User: The target is a bacteriocin immunity protein from Enterococcus, and the site is a mostly helical surface.

Target: MEDKKEKLFDLIANAYNSKSYNNVEVKEGFLQDAKKIREDKPYPEIIISVYKHLSKLKAEERININEIKYLMEFIKEDYTKLSAKELRKYDIGHGAMSMPYIF

Starting nanobody: QVQLVESGGGLVQAGGSLRLSCTASGYDYKQTIAAWYRQAPGKERELVAAISSSGNAMYADSVKGRFTISRDNTKNTVSLQMDSLKPEDTAVYYCNAGFLNLRSGESRDFWGQGTQVTVSS

This is the structural model for those sequences.
Amino acid sequence: MEDKKEKLFDLIANAYNSKSYNNVEVKEGFLQDAKKIREDKPYPEIIISVYKHLSKLKAEERININEIKYLMEFIKEDYTKLSAKELRKYDIGHGAMSMPYIF
Amino acid sequence: QVQLVESGGGLVQAGGSLRLSCTASGYDYKQTIAAWYRQAPGKERELVAAISSSGNAMYADSVKGRFTISRDNTKNTVSLQMDSLKPEDTAVYYCNAGFLNLRSGESRDFWGQGTQVTVSS
Repeated sequence: MEDKKEKLFDLIANAYNSKSYNNVEVKEGFLQDAKKIREDKPYPEIIISVYKHLSKLKAEERININEIKYLMEFIKEDYTKLSAKELRKYDIGHGAMSMPYIF
Repeated sequence: QVQLVESGGGLVQAGGSLRLSCTASGYDYKQTIAAWYRQAPGKERELVAAISSSGNAMYADSVKGRFTISRDNTKNTVSLQMDSLKPEDTAVYYCNAGFLNLRSGESRDFWGQGTQVTVSS
């Protein structure tokens, strides 16, 4: 579990620091996702929050920016394994029905 | 057992610099992600900077370009170089680090005791 959180932190940091897009809201969101990792929040909560921020990017950004693609690829399996109960429990803000499927 | 020892806080005039250090001791643990937080009176504790074991760093927007987090793998030390300090940087600064026990696989987070940084105008 700790190894996954450290790798996720690196991928979030790469996405945050990327010069290939300039979405301030999403970058601030990634910083808050890194904060959740350091505060040892439950892993499902973290990947749901990362998914939320990724879903706010343009589709071409998710397709064309390597740092974003690598982050998406990393969380894909774990996110798709989440139960409906976990999604409801950790969905802070707008619900999953308002976010597109991005994988 | 892991101990985090913080140093480098103090009083400095606006525009000045300070360097905080946080040194970990313990021989059965691998240090993972490390961070500096700060808390001013009456405010929530906020993340200032974080760095992975591989050296990849993130910064709060309020300090980006002025603060630099770094780590020294040979000394188990994480440092925060604070340049161009402003009165609003006044806070207690806390070192926070995750550690993986290589024998049990158990991970734990540790916090330093905090060091006061005061920036006068």

How do they meet?

Reply: All structures and outcomes here are computed predictions, not assay measurements. With each chain numbered sequentially, the nanobody's CDR1 and CDR2 loops pack around target Phe9. CDR2 also hydrogen-bonds to target Glu6, Asp10, Asn14, Tyr16 and Asn17, while CDR3 engages target Arg38.

User: The first candidate changes the binder by A35Q, N96E and S107Y. Ala35 grazes target Arg38, Asn96 hydrogen-bonds to it, and Ser107 rests against target Glu2. What happens?

Reply: Computed binding goes down, so the starting design remains the current lead. No reliable pose emerges, and the three effects cannot be separated.

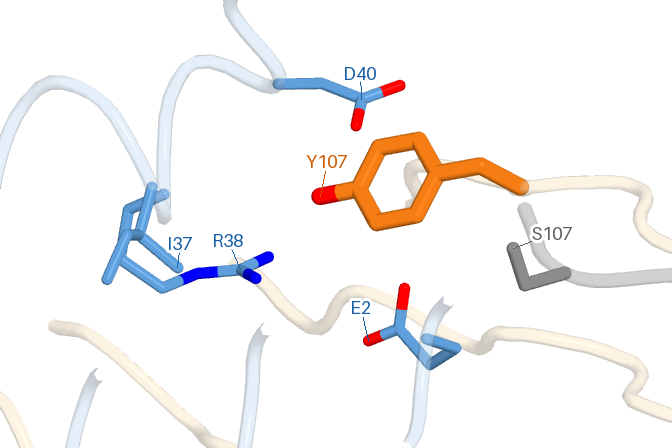
S107Y is overlaid on the earlier pose near target Glu2, Ile37, Arg38 and Asp40, with the old side chain gray, the new orange and target residues blue. Here and below, any dashes link polar atoms that lie close in one sampled model; a bond that most other predictions lack is treated as absent in the text.

User: What about S52T with S107I? Binder Ser52 touches target Phe9 and hydrogen-bonds to Asp10, while binder Ser107 meets target Glu2.

Reply: The calculation disfavors the pair, leaving the binding geometry uncertain. Both add branched bulk, and either could be responsible.

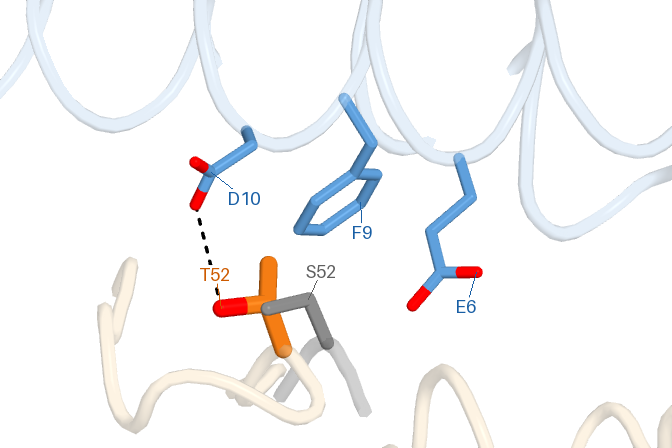
S52T is shown with target Glu6, Phe9 and Asp10.

User: And A35Q alone, where CDR1 brushes target Arg38?

Reply: It is predicted to destabilize the complex. Glutamine may not fit where alanine does, though there is no dependable structure to confirm that.

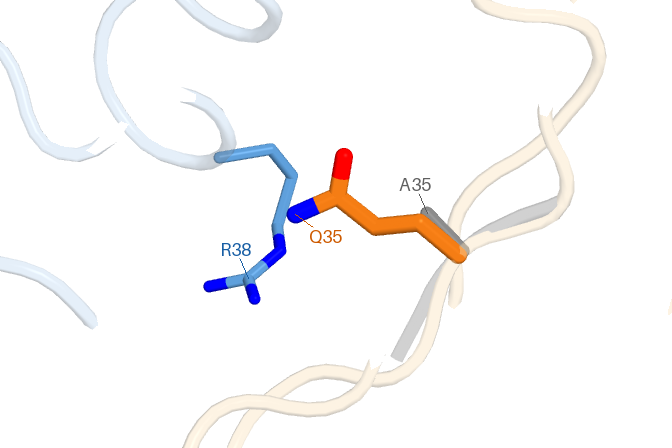
A35Q is overlaid on the earlier pose beside target Arg38.

User: Next come I51T, S52D and S107D. Binder Ile51 grazes target Phe9, Ser52 contacts target Phe9 and Asp10, and Ser107 touches target Glu2.

Reply: Computed binding falls, with no clear pose. The new aspartates might be repelled by target Asp10 and Glu2, and losing isoleucine could disturb the nanobody's own packing.

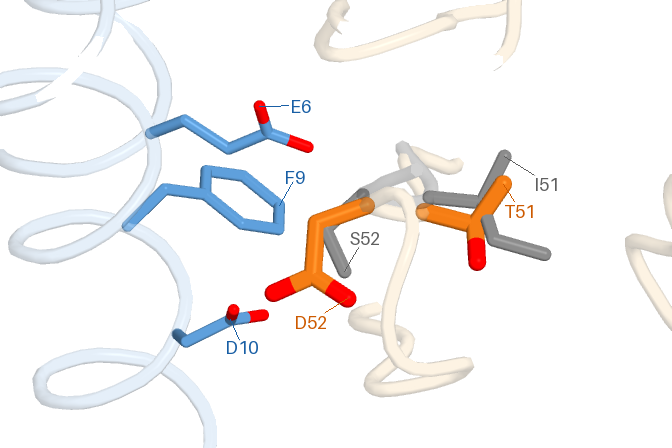
S52D and I51T are overlaid on the earlier pose near target Glu6, Phe9 and Asp10.

User: How does N56D fare? This CDR2 asparagine hydrogen-bonds to target Asn14 and the backbone of Asp10.

Reply: The calculation disfavors it. Its contacts are unresolved, but aspartate lacks the amide's hydrogen-bond donor and would bring negative charge near target Asp10.

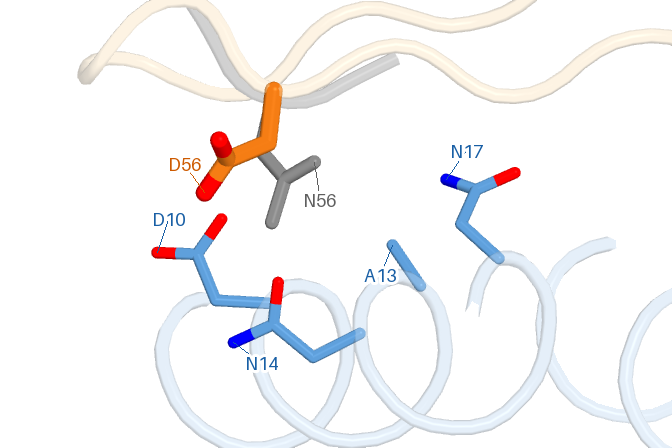
N56D is overlaid on the earlier pose near target Asp10, Ala13, Asn14 and Asn17.

User: What of S53R? In CDR2, Ser53 hydrogen-bonds to target Glu6 through both backbone and side chain.

Reply: Computed binding goes up, and this candidate becomes the current lead. Arg53 keeps only the backbone bond, so the contacts do not explain the gain. Attraction to the acidic patch of target Glu6 and Asp10 is plausible.

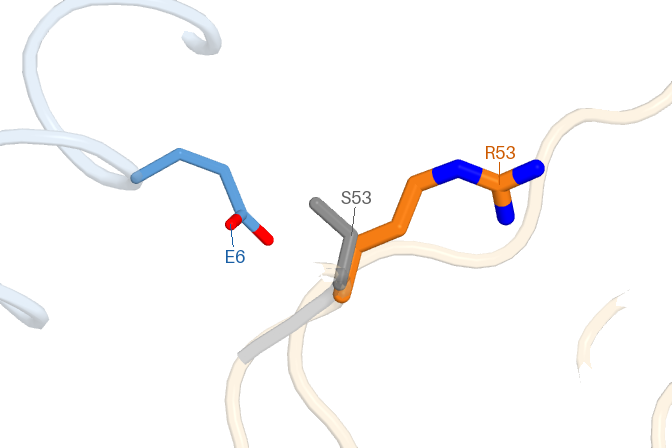
S53R is shown beside target Glu6.

User: In that lead, binder Asn56 hydrogen-bonds to target Asp10. What does N56S do?

Reply: Computed binding is essentially unchanged, so the lead keeps asparagine. Serine touches and hydrogen-bonds to Asp10, suggesting that either neutral donor serves here.

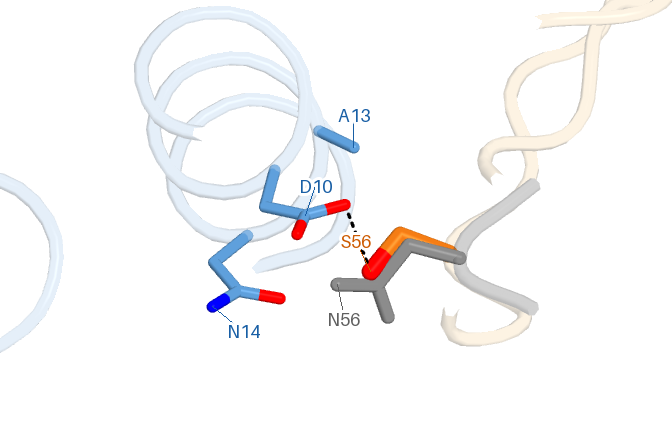
N56S appears with target Asp10, Ala13 and Asn14.

User: And S52N, replacing the CDR2 serine that contacts target Phe9 and Asp10?

Reply: The calculation strongly disfavors it and gives no trustworthy pose. Asparagine can still hydrogen-bond, so size or shape is the likelier problem.

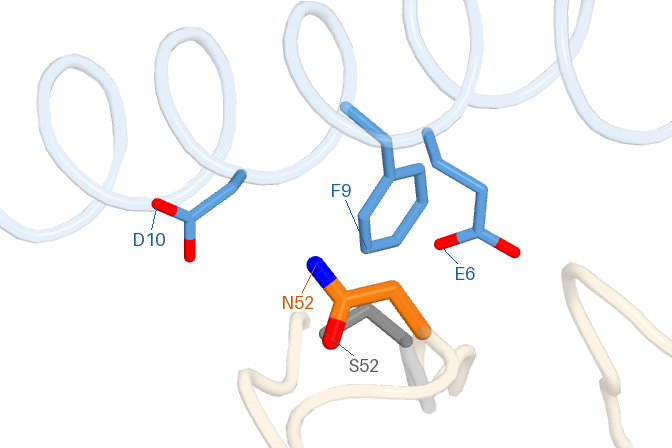
S52N appears with target Glu6, Phe9 and Asp10.

User: What about S52T alone, at that same spot against target Phe9 and Asp10?

Reply: Computed binding drops sharply, and the arrangement is uncertain. Threonine retains a hydroxyl, which suggests that even one extra methyl group crowds this position.

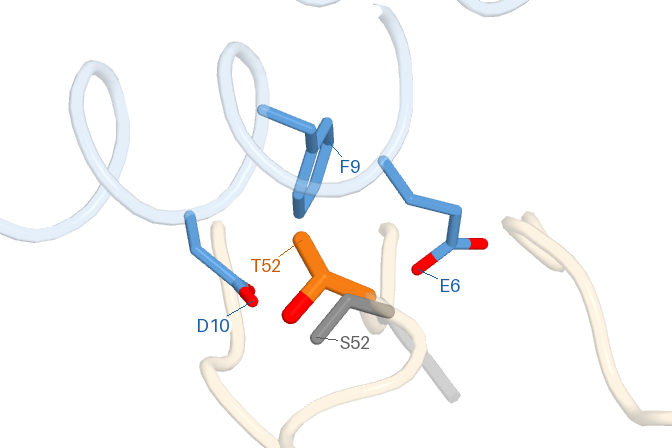
S52T is overlaid on the earlier pose near target Glu6, Phe9 and Asp10.

User: Ser54, also in CDR2, hydrogen-bonds to target Asp10. How does S54F do?

Reply: It is predicted to destabilize the complex severely, with no convincing pose. The likely cost is exchanging a hydrogen bond for a bulky nonpolar ring beside a carboxylate.

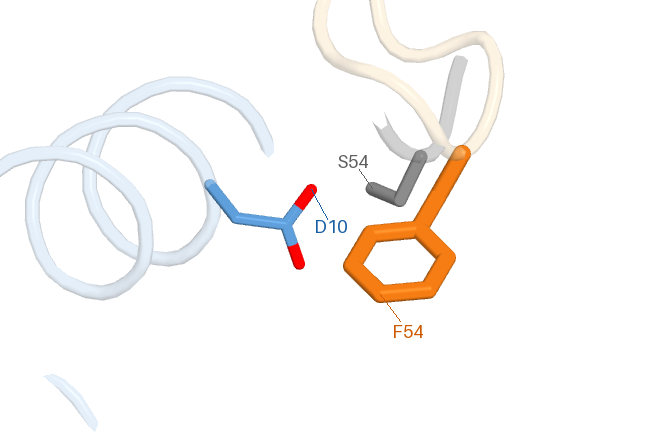
S54F is shown beside target Asp10.

User: Consider T32Y with M58Y. Thr32 in CDR1 touches and hydrogen-bonds to target Glu2. Met58 in CDR2 nestles among target Phe9, Ile12, Ala13, Tyr16, Leu31 and Ala34.

Reply: This pair is heavily disfavored by the calculation and cannot be placed reliably. Rigid tyrosine may fit that hydrophobic pocket less well than flexible methionine, but neither change is isolated.

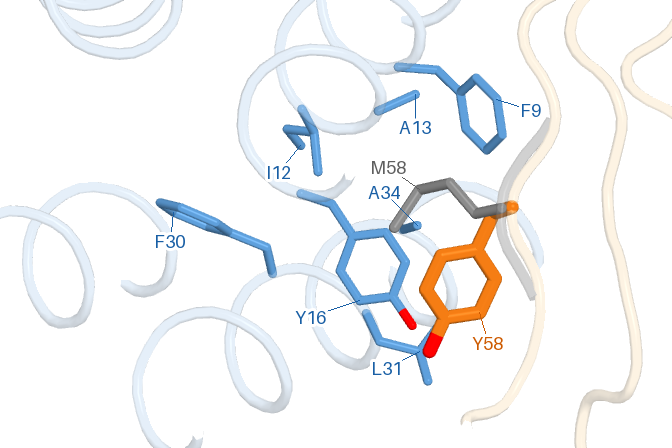
M58Y is overlaid on the earlier pose among target residues including Phe9, Tyr16, Leu31 and Ala34.

User: What about I33K with S52R? Ile33 in CDR1 lies against target Glu6, Phe9 and Arg38, with a backbone hydrogen bond to Glu6. Binder Ser52 contacts target Phe9 and Asp10.

Reply: Computed binding falls steeply, and the new contacts are unknown. Lysine could be repelled by target Arg38, while arginine could overfill the serine's space.

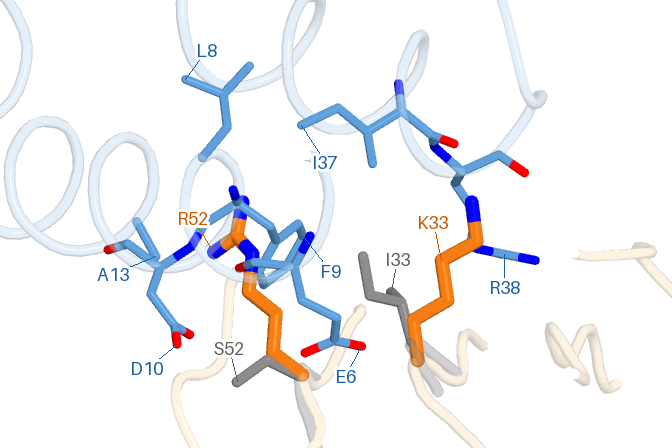
I33K and S52R are overlaid on the earlier pose near target Glu6, Phe9, Asp10 and Arg38.

User: Another candidate combines S54T, G98R and D109N. Binder Ser54 hydrogen-bonds to target Asp10. In CDR3, Gly98 skims target Arg38 and Asp109 forms a salt bridge with it.

Reply: The combination is predicted to stabilize the complex, and all three join S53R in the current lead. Thr54 keeps the bond to Asp10. Arg98 forms salt bridges with target Asp3 and Asp40 and lies against Lys5. Asn109 gives up the salt bridge, but hydrogen-bonds to the backbone of target Ile37 and Arg38 and touches Asp40.

Elsewhere, binder Thr32 shifts its packing from target Glu2 to Glu6, Ser107 gains a hydrogen bond to target Asp3, and Met58 loses contact with target Ile12. Engaging the acidic loop residues may explain the gain, though no single change can be credited.

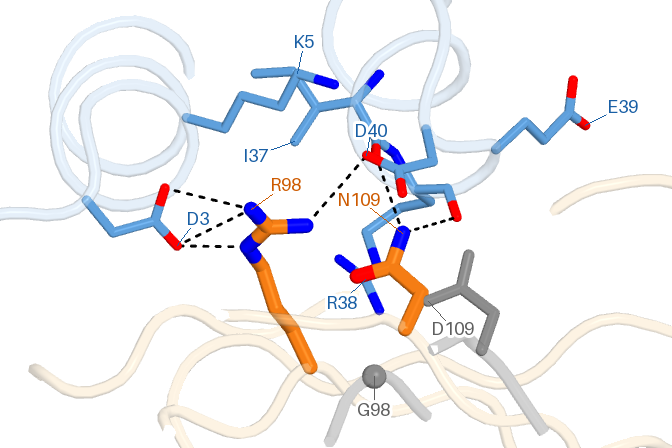
D109N and G98R appear with target Asp3, Lys5, Ile37, Arg38, Glu39 and Asp40.

User: What does R98L do, given that binder Arg98 bridges target Asp3 and Asp40 and touches Lys5?

Reply: Computed binding plunges, leaving no credible pose. Leucine cannot form salt bridges, which supports a role for arginine's charge and reach.

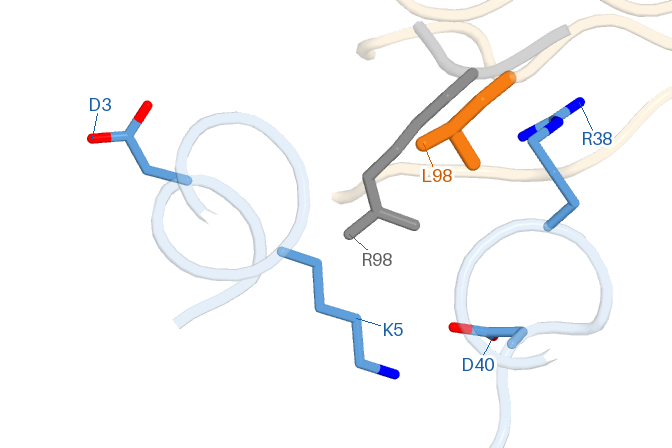
R98L is shown with target Asp3, Lys5, Arg38 and Asp40.

User: And I33S with L100R? Binder Ile33 rests against target Glu6, Phe9 and Arg38, while Leu100 in CDR3 has no consistent target contact.

Reply: The calculation strongly favors the pair, and both enter the current lead. Ser33 still touches Phe9, hydrogen-bonds to Glu6 and Arg38, and makes a backbone bond to Glu6. Framework Tyr37 gains packing and a hydrogen bond with target Glu39, and binder Arg53 settles against target Glu6.

A small hydroxyl probably suits the charged neighbors of position 33. Arg100 finds no steady partner, but a contribution from its charge cannot be excluded.

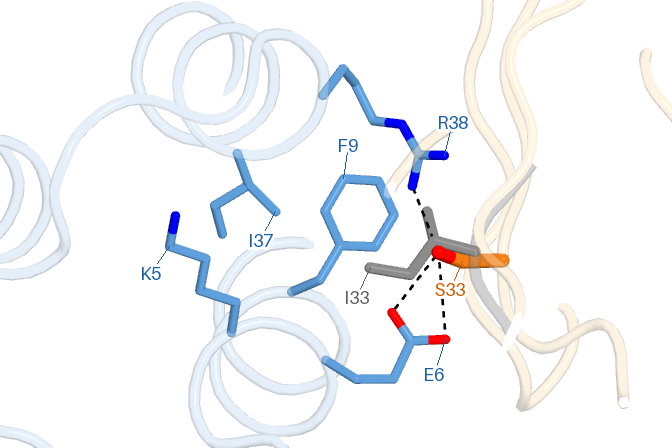
I33S appears with target Lys5, Glu6, Phe9, Ile37 and Arg38.

User: Binder Ser52 now sits against target Phe9 and Asp10. How does S52R fare alone?

Reply: It is predicted to destabilize the complex greatly, so serine stays. The pose is unresolved, but crowding would fit every replacement tried here.

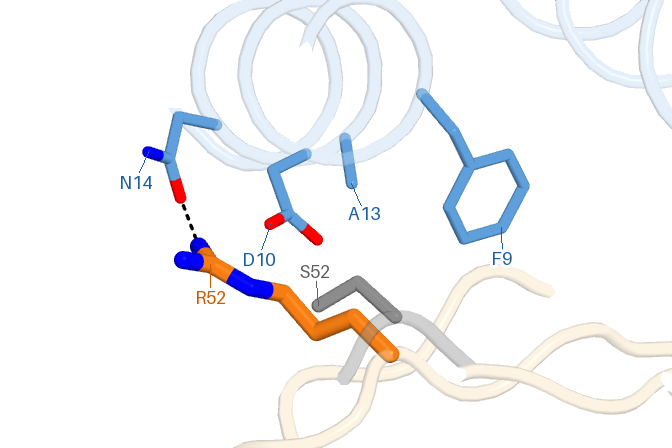
S52R is shown with target Phe9, Asp10, Ala13 and Asn14.

User: Which design is best overall?

Reply: The one carrying I33S, S53R, S54T, G98R, L100R and D109N, whose computed binding is far above the start and whose interface is confidently predicted.

Final nanobody: QVQLVESGGGLVQAGGSLRLSCTASGYDYKQTSAAWYRQAPGKERELVAAISRTGNAMYADSVKGRFTISRDNTKNTVSLQMDSLKPEDTAVYYCNARFRNLRSGESRNFWGQGTQVTVSS

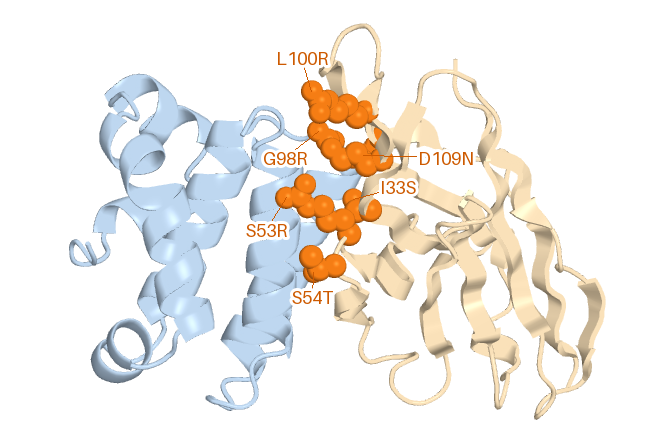
The whole complex shows the target in pale blue and the binder in pale orange, with changed side chains as orange spheres.

User: What does this target want from a binder?

Reply: The predictions favor a hydrophobic center ringed by polar contacts. Binder Ala50 and Met58 cover target Phe9, with methionine also reaching Ala13, Tyr16 and Ala34. Beside them, small serines suit binder positions 33 and 52.

The acidic edges suit arginine: in the final model, binder Arg53 pairs with target Asp10, and Arg98 with target Asp3 and Asp40. Neutral hydrogen-bonding side chains at binder positions 33, 96 and 109 surround target Arg38, while position 54 accepts serine or threonine and position 56 asparagine or serine.

On the binder, the predictions argue against enlarging Ser52 and against glutamine at 35, phenylalanine at 54, aspartate at 56 or leucine at 98. Lysine at 33 and tyrosine at 58 are also suspect, though seen only in combinations.